# Interface edits in a minibinder against GD13993

The target was GD13993, a protein from the melanogaster subgroup of fruit flies, or possibly one domain of it. Its binding site combined aromatic and charged helical surfaces with neighboring loops.

Target sequence: MPTFEEIVEKAKNFKNLPSKEEFLEFYGYYKQATVGDCNIEEPEDEEKKARYNAWKSKAGLTAEDAKAYYIEVYKKYAPQYE

Starting 76-residue binder: QSSLSPKEQLYEMAMRTLNNAIWTLMMGDPDVEVAEAEAKASGGGKKKIKAAKAKKEELERRAREAIALIRYLLNQ

Nothing was measured experimentally; all structures and binding effects were computational predictions.

In the starting model, binder helix 1 lay along target K12 through L17 and placed W23 and M27 against target F23 and F26. The following binder loop met target Y30 and K31, and helix 2 reached target N39, K48 and W55. Each variant was compared with the baseline, the best design up to that point.

## M27→K

Applied to this binder, M27→K was predicted to be highly detrimental to binding. M27, on helix 1, had packed against target F23, F26, Y27 and Y30, whereas the lysine variant could not be placed reliably. Methionine is flexible and nonpolar, and putting a charge among these aromatic rings probably carried a large desolvation cost.

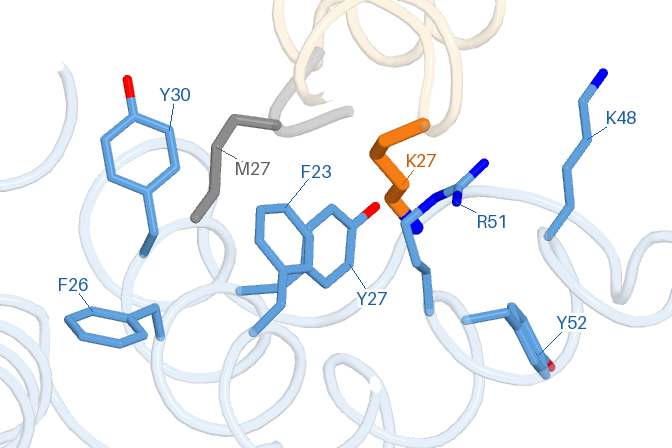
M27→K overlaid on the earlier pose near target F23, F26, Y27 and Y30, with the old side chain gray, the new one orange and target residues blue. In every panel, a dashed line is a polar contact in that particular model; the discussion ignores those that don't recur across predictions.

## D31→A

The computed effect of D31→A on binding was roughly neutral. Alanine removed the salt bridge from this loop position to target K31. The binder also lost hydrogen bonds from N19 and D29 and the contact between W23 and target L17, while E12, M15 and R16 gained packing on target K15, N16 and N13, respectively. The salt bridge appeared dispensable, but the edit was not retained.

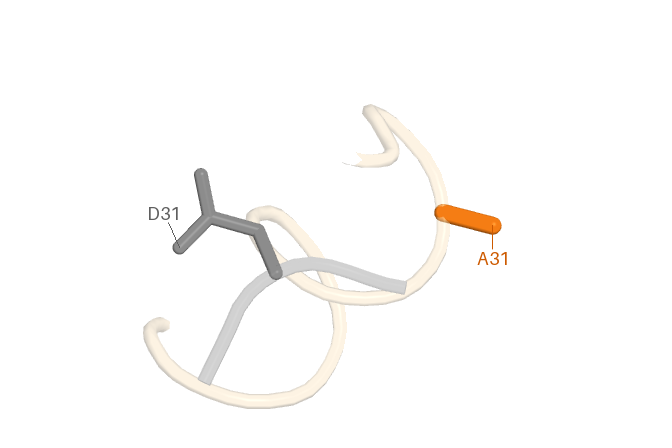
D31→A with the old binder overlaid on the new pose and no target residue close enough to draw.

## W23→M + V34→M

With W23→M + V34→M, predicted binding became much worse, and the binder's position was uncertain. W23, on helix 1, had contacted target A11, K12, F14, L17, P18, F23 and F26; V34, on helix 2, had rested on target W55. Methionine probably could not replace the broad indole ring, although the longer side chain at 34 may also have contributed.

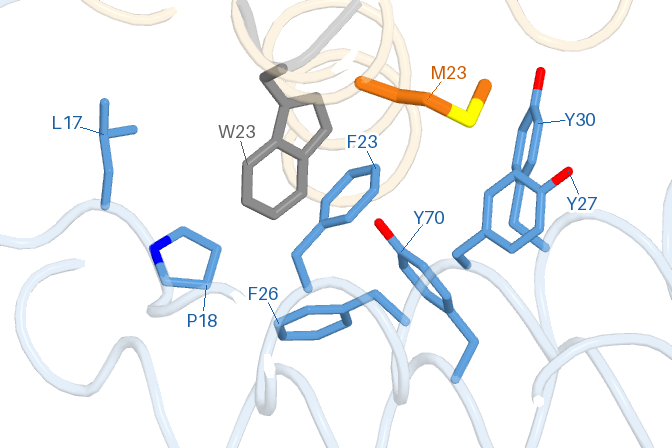
W23→M with target L17, P18, F23 and F26 among the residues shown.

## M15→A + N19→L + N20→W + E33→Y

The binder was changed by M15→A + N19→L + N20→W + E33→Y. Severe impairment of binding was predicted, with no dependable binding mode. M15 had made no stable contact, but N19 had hydrogen-bonded to the target K15 backbone, N20 had packed on target K12, and E33 had paired with target K48. Leucine cannot make that hydrogen bond and tryptophan may have crowded the target helix, but the individual effects were unresolved.

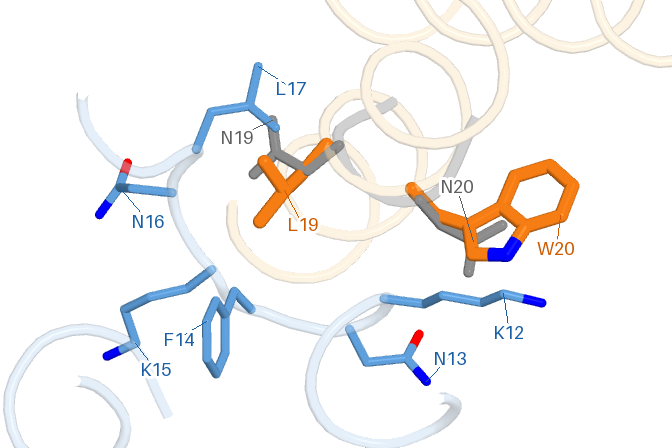
N19→L + N20→W overlaid on the earlier pose beside target K12 through L17.

## W23→E + E33→R

The predicted effect of W23→E + E33→R on binding was strongly negative. No credible complex emerged. Glutamate introduced a charge where tryptophan had covered a largely nonpolar surface, while arginine reversed the charge that had paired with target K48. Either could have been disruptive.

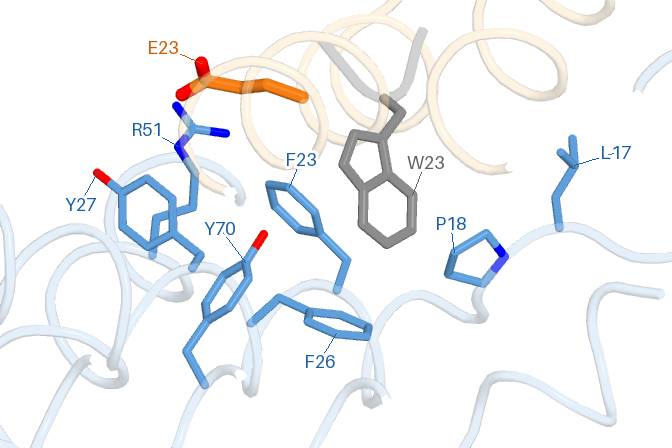
W23→E near target L17, P18, F23 and F26.

## A37→Y

When A37→Y was modeled, the stability of the complex was essentially unaffected. Both residues at this helix 2 position packed on target N39, and the ring found no additional partner. The position evidently had room for bulk without benefiting from it, and alanine was kept.

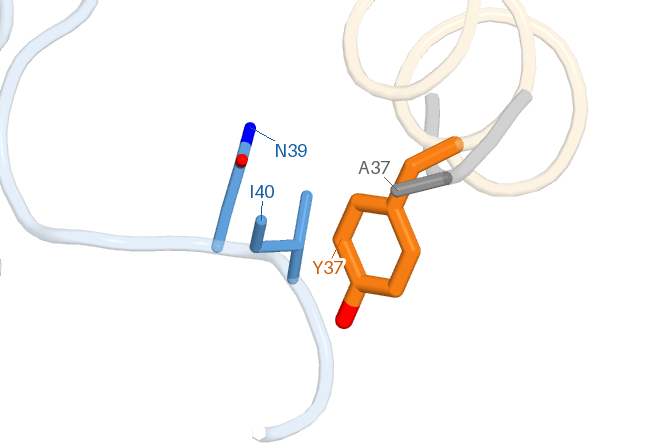
A37→Y beside target N39 and I40.

## N20→L + W23→L + T24→E + V34→E

Applied together, N20→L + W23→L + T24→E + V34→E were predicted to harm binding severely, leaving the binder without a well-defined placement. N20 had packed on target K12, which T24 had only grazed. Leucine at 23 remained hydrophobic but offered much less surface than tryptophan, and glutamate at 34 charged a position that had rested on target W55. Both were plausible causes, though neither was isolated.

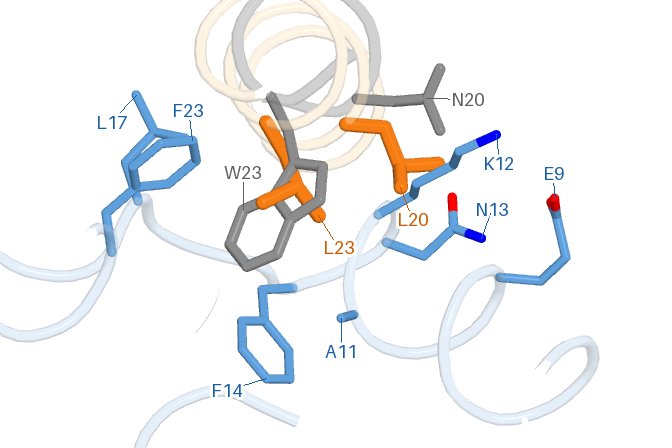
N20→L + W23→L overlaid on the earlier pose near target A11, K12, F14, L17 and F23.

## I22→F + M26→Q + D31→Q + E33→Y

The computed effect of I22→F + M26→Q + D31→Q + E33→Y on binding was detrimental. On helix 1, F22 kept the contact with target L17 and added target F23, while Q26 stayed on target F23 and hydrogen-bonded to target R51. However, the salt bridges to target K31 and K48 disappeared.

Elsewhere, the binder gained peripheral packing and lost the same N19, W23 and D29 contacts as with the neutral D31→A. The decline therefore more likely involved positions 22, 26 or 33.

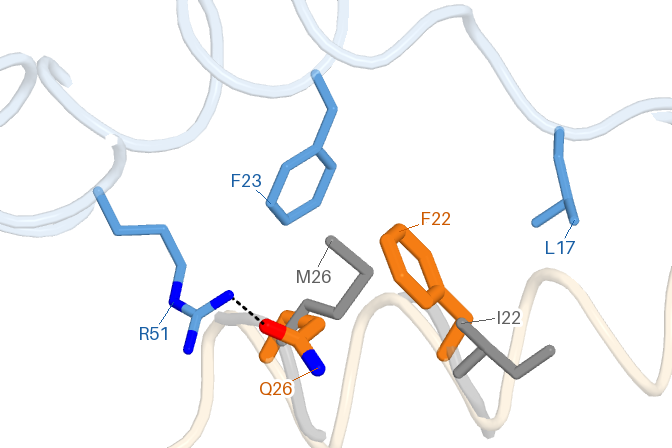
I22→F + M26→Q with target L17, F23 and R51.

## M26→E + M27→V

For M26→E + M27→V, predicted binding fell sharply, and the model did not settle on a trustworthy arrangement. Both methionines had packed on target F23, with M27 reaching further across the aromatic patch. Valine is short, branched and less favorable in helices, so it probably filled this space poorly. The neighboring glutamate may have added a desolvation penalty.

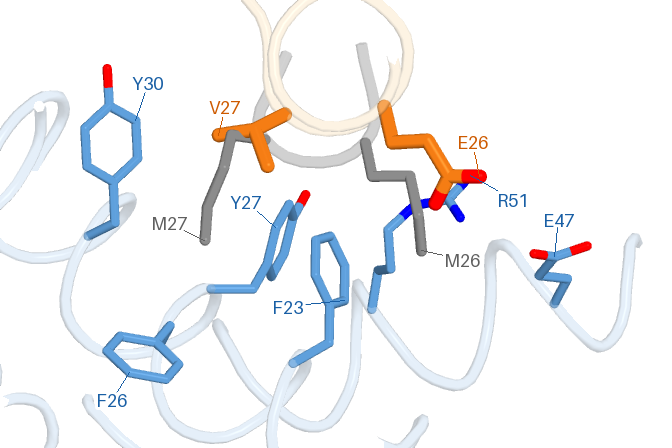
M26→E + M27→V near target F23, F26, Y27, Y30 and R51.

## E12→K + N20→D + D29→G + D31→G

The next variant carried E12→K + N20→D + D29→G + D31→G. Major impairment of binding was predicted, and its contacts could not be assigned. E12 had lacked a steady partner, and N20 had lain against target K12. The glycines removed the side chains that bonded to target Y30 and K31 and may have loosened the loop excessively, although the charge changes could also have mattered.

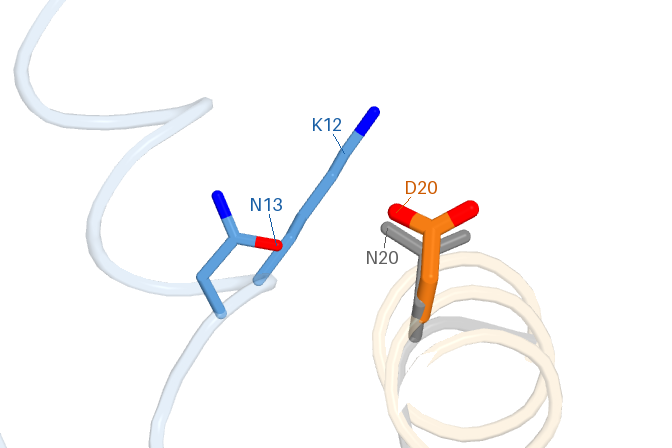
N20→D beside target K12 and N13.

## M15→I + N19→K + D29→F + E38→A

The predicted effect of M15→I + N19→K + D29→F + E38→A on binding was markedly negative, with no convincing docked structure. M15 and the helix 2 residue E38 had contributed little contact, whereas N19 and D29 had hydrogen-bonded to the target. Lysine can still donate a hydrogen bond, but phenylalanine could not reproduce the one to target Y30. This made D29→F a plausible, unproven cause.

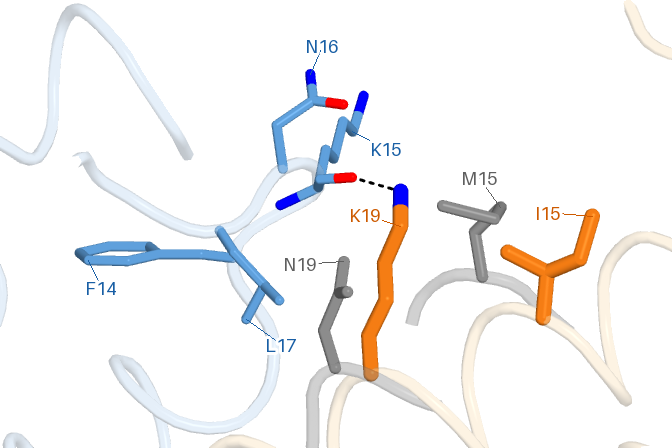
M15→I + N19→K near target F14, K15, N16 and L17.

## T24→W + V34→M

When T24→W + V34→M was modeled, the complex was greatly destabilized and its geometry became unreliable. T24 had only brushed target K12, while V34 had packed on target W55. Both replacements were larger and may have obstructed close approach. V34→M had now appeared in two unfavorable variants, but never alone.

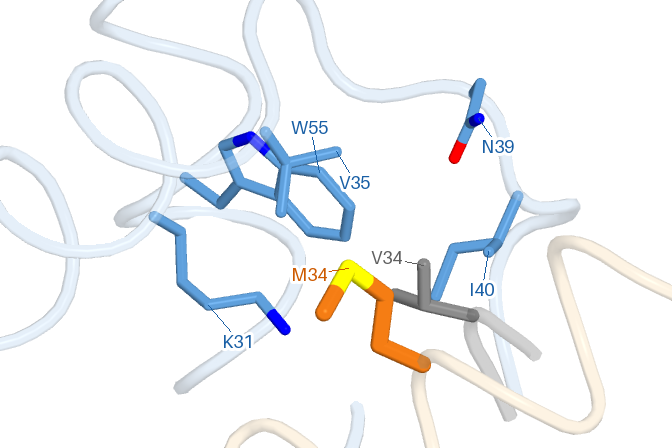
V34→M among target K31, V35, N39, I40 and W55.

## N19→K + T24→Q

Applied to this binder, N19→K + T24→Q was predicted to be highly beneficial for binding. K19 preserved the hydrogen bond to the target K15 backbone and the packing on target L17, and added a hydrogen bond to target N16. Q24 packed on target K12, which threonine had scarcely reached, and binder V34 gained contact with target V35.

Long, flexible side chains with polar ends apparently suited this edge of the site, although the gain could not be divided between them. The earlier loss involving N19→K thus probably arose from its accompanying edits. This variant became the baseline.

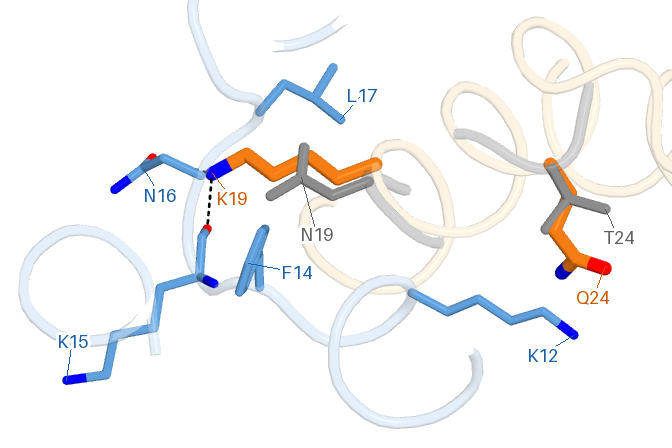
N19→K + T24→Q with target K12, F14, K15, N16 and L17.

## D29→E + E33→Q + V34→R + E38→P

The computed effect of D29→E + E33→Q + V34→R + E38→P on binding was very detrimental, and no interface could be defined with confidence. In the baseline, D29 bonded to target Y30 and V34 packed on target V35 and W55, while E33 and E38 made only marginal contacts. Arginine brought bulk and charge to a nonpolar contact, and proline may have distorted helix 2.

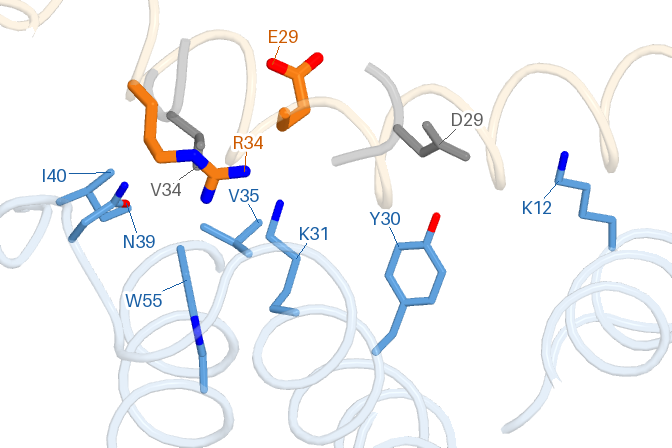
D29→E + V34→R overlaid on the earlier pose near target Y30, K31, V35 and W55.

## P30→G

With P30→G, predicted binding improved. Neither residue at this loop position contacted the target steadily. However, binder E33 gained packing on target I40 and binder E38 on target V35, while the salt bridge from binder D31 to target K31 was lost. Releasing the proline constraint may have allowed helix 2 to settle more closely. The edit was carried into the baseline.

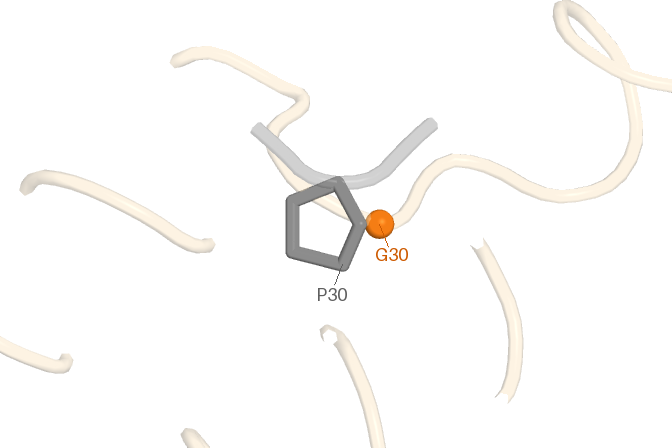
P30→G, with no target residue near enough to be shown.

## N20→E + I22→M + M26→L + D29→S

The baseline was changed by N20→E + I22→M + M26→L + D29→S. Substantial impairment of binding was predicted. N20 had by now been hydrogen-bonded to the target K12 backbone, but glutamate, which normally cannot donate to a carbonyl, made only glancing contact. M22 largely withdrew from target L17 and S29 lost target Y30, although L26 stayed on target F23.

Binder K19 also exchanged its hydrogen bond to target N16 for one to the target F14 backbone, and binder E38 left target V35. These losses probably accumulated.

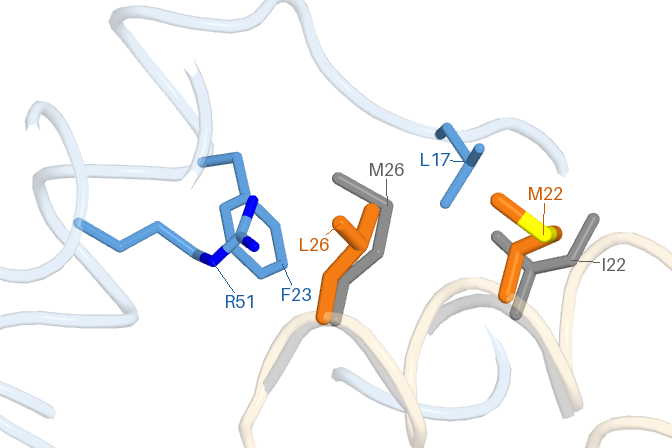
I22→M + M26→L with target L17, F23 and R51.

## N20→S + M26→N + E38→S + R71→E

The predicted effect of N20→S + M26→N + E38→S + R71→E on binding was positive. The small serine at 20 kept the hydrogen bond to the target K12 backbone, and N26 still packed on target F23. S38 replaced packing on target V35 with a hydrogen bond to target N39. Position 71, on helix 3, had no stable contact before or after.

Binder R16 gained packing on target K15, while binder K55 approached the like-charged target K12. The new hydrogen bond may have helped, but no edit was isolated. All four entered the baseline.

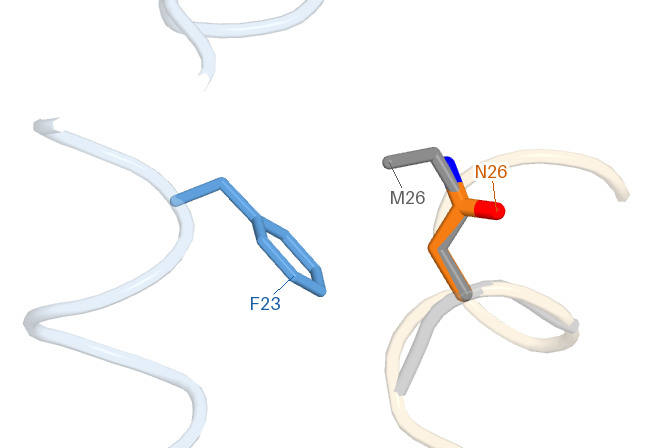
M26→N beside target F23.

## D29→E + E33→R

When D29→E + E33→R was modeled, the complex was strongly destabilized and the binder's orientation was unresolved. D29 had bonded to target Y30, and E33 had packed on target I40. The extra methylene at 29 may have misplaced the carboxylate, while arginine at 33 may have been repelled by nearby target lysines.

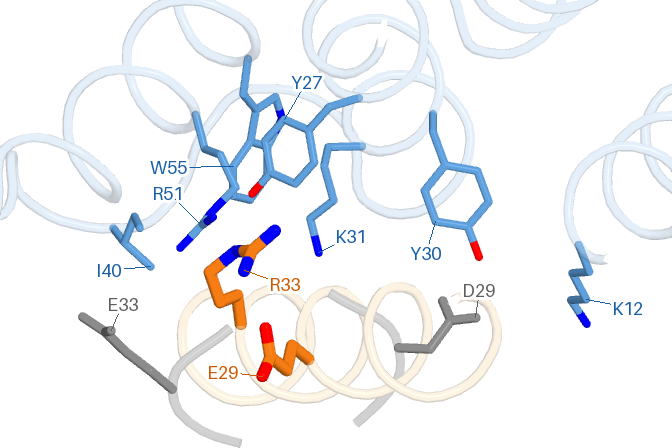
D29→E + E33→R overlaid on the earlier pose near target Y30, K31, I40, R51 and W55.

## Final design

The best design combined N19→K + N20→S + T24→Q + M26→N + P30→G + E38→S + R71→E. It was predicted to bind far better than the starting design, with a confidently modeled interface.

Final sequence: QSSLSPKEQLYEMAMRTLKSAIWQLNMGDGDVEVAEASAKASGGGKKKIKAAKAKKEELERRAREAIALIEYLLNQ

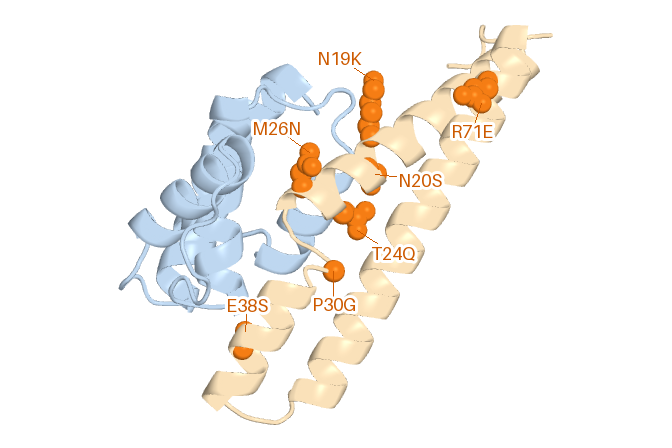
The final complex, with the target pale blue, the binder pale orange and side chains that differ from the start as orange spheres.

## What the predictions favored for this target

The predictions favored a hydrophobic core on binder helix 1: a large aromatic at 23, spanning target F14, L17, F23 and F26, and a long nonpolar residue at 27, reaching target Y27 and Y30. Binder I22 on target L17 and a compact V34 on target V35 and W55 supported it.

Around this core, the favored binder residues were polar: long K19 and Q24 toward target K15, N16 and K12, and small S20 and S38 toward the target K12 backbone and target N39. Asparagine was accommodated at 26. The preferred loop kept D29 for target Y30, followed by a flexible G30. The salt bridge from binder D31 appeared expendable, and bulk at 37 added nothing.

The predictions argued against shrinking or charging binder positions 23 and 27, enlarging 34, placing bulky or acidic residues at 20 or 24, and replacing D29 or E33. Of these cautions, only the one against lysine at 27 rested on an isolated edit; the rest were inferred from combinations.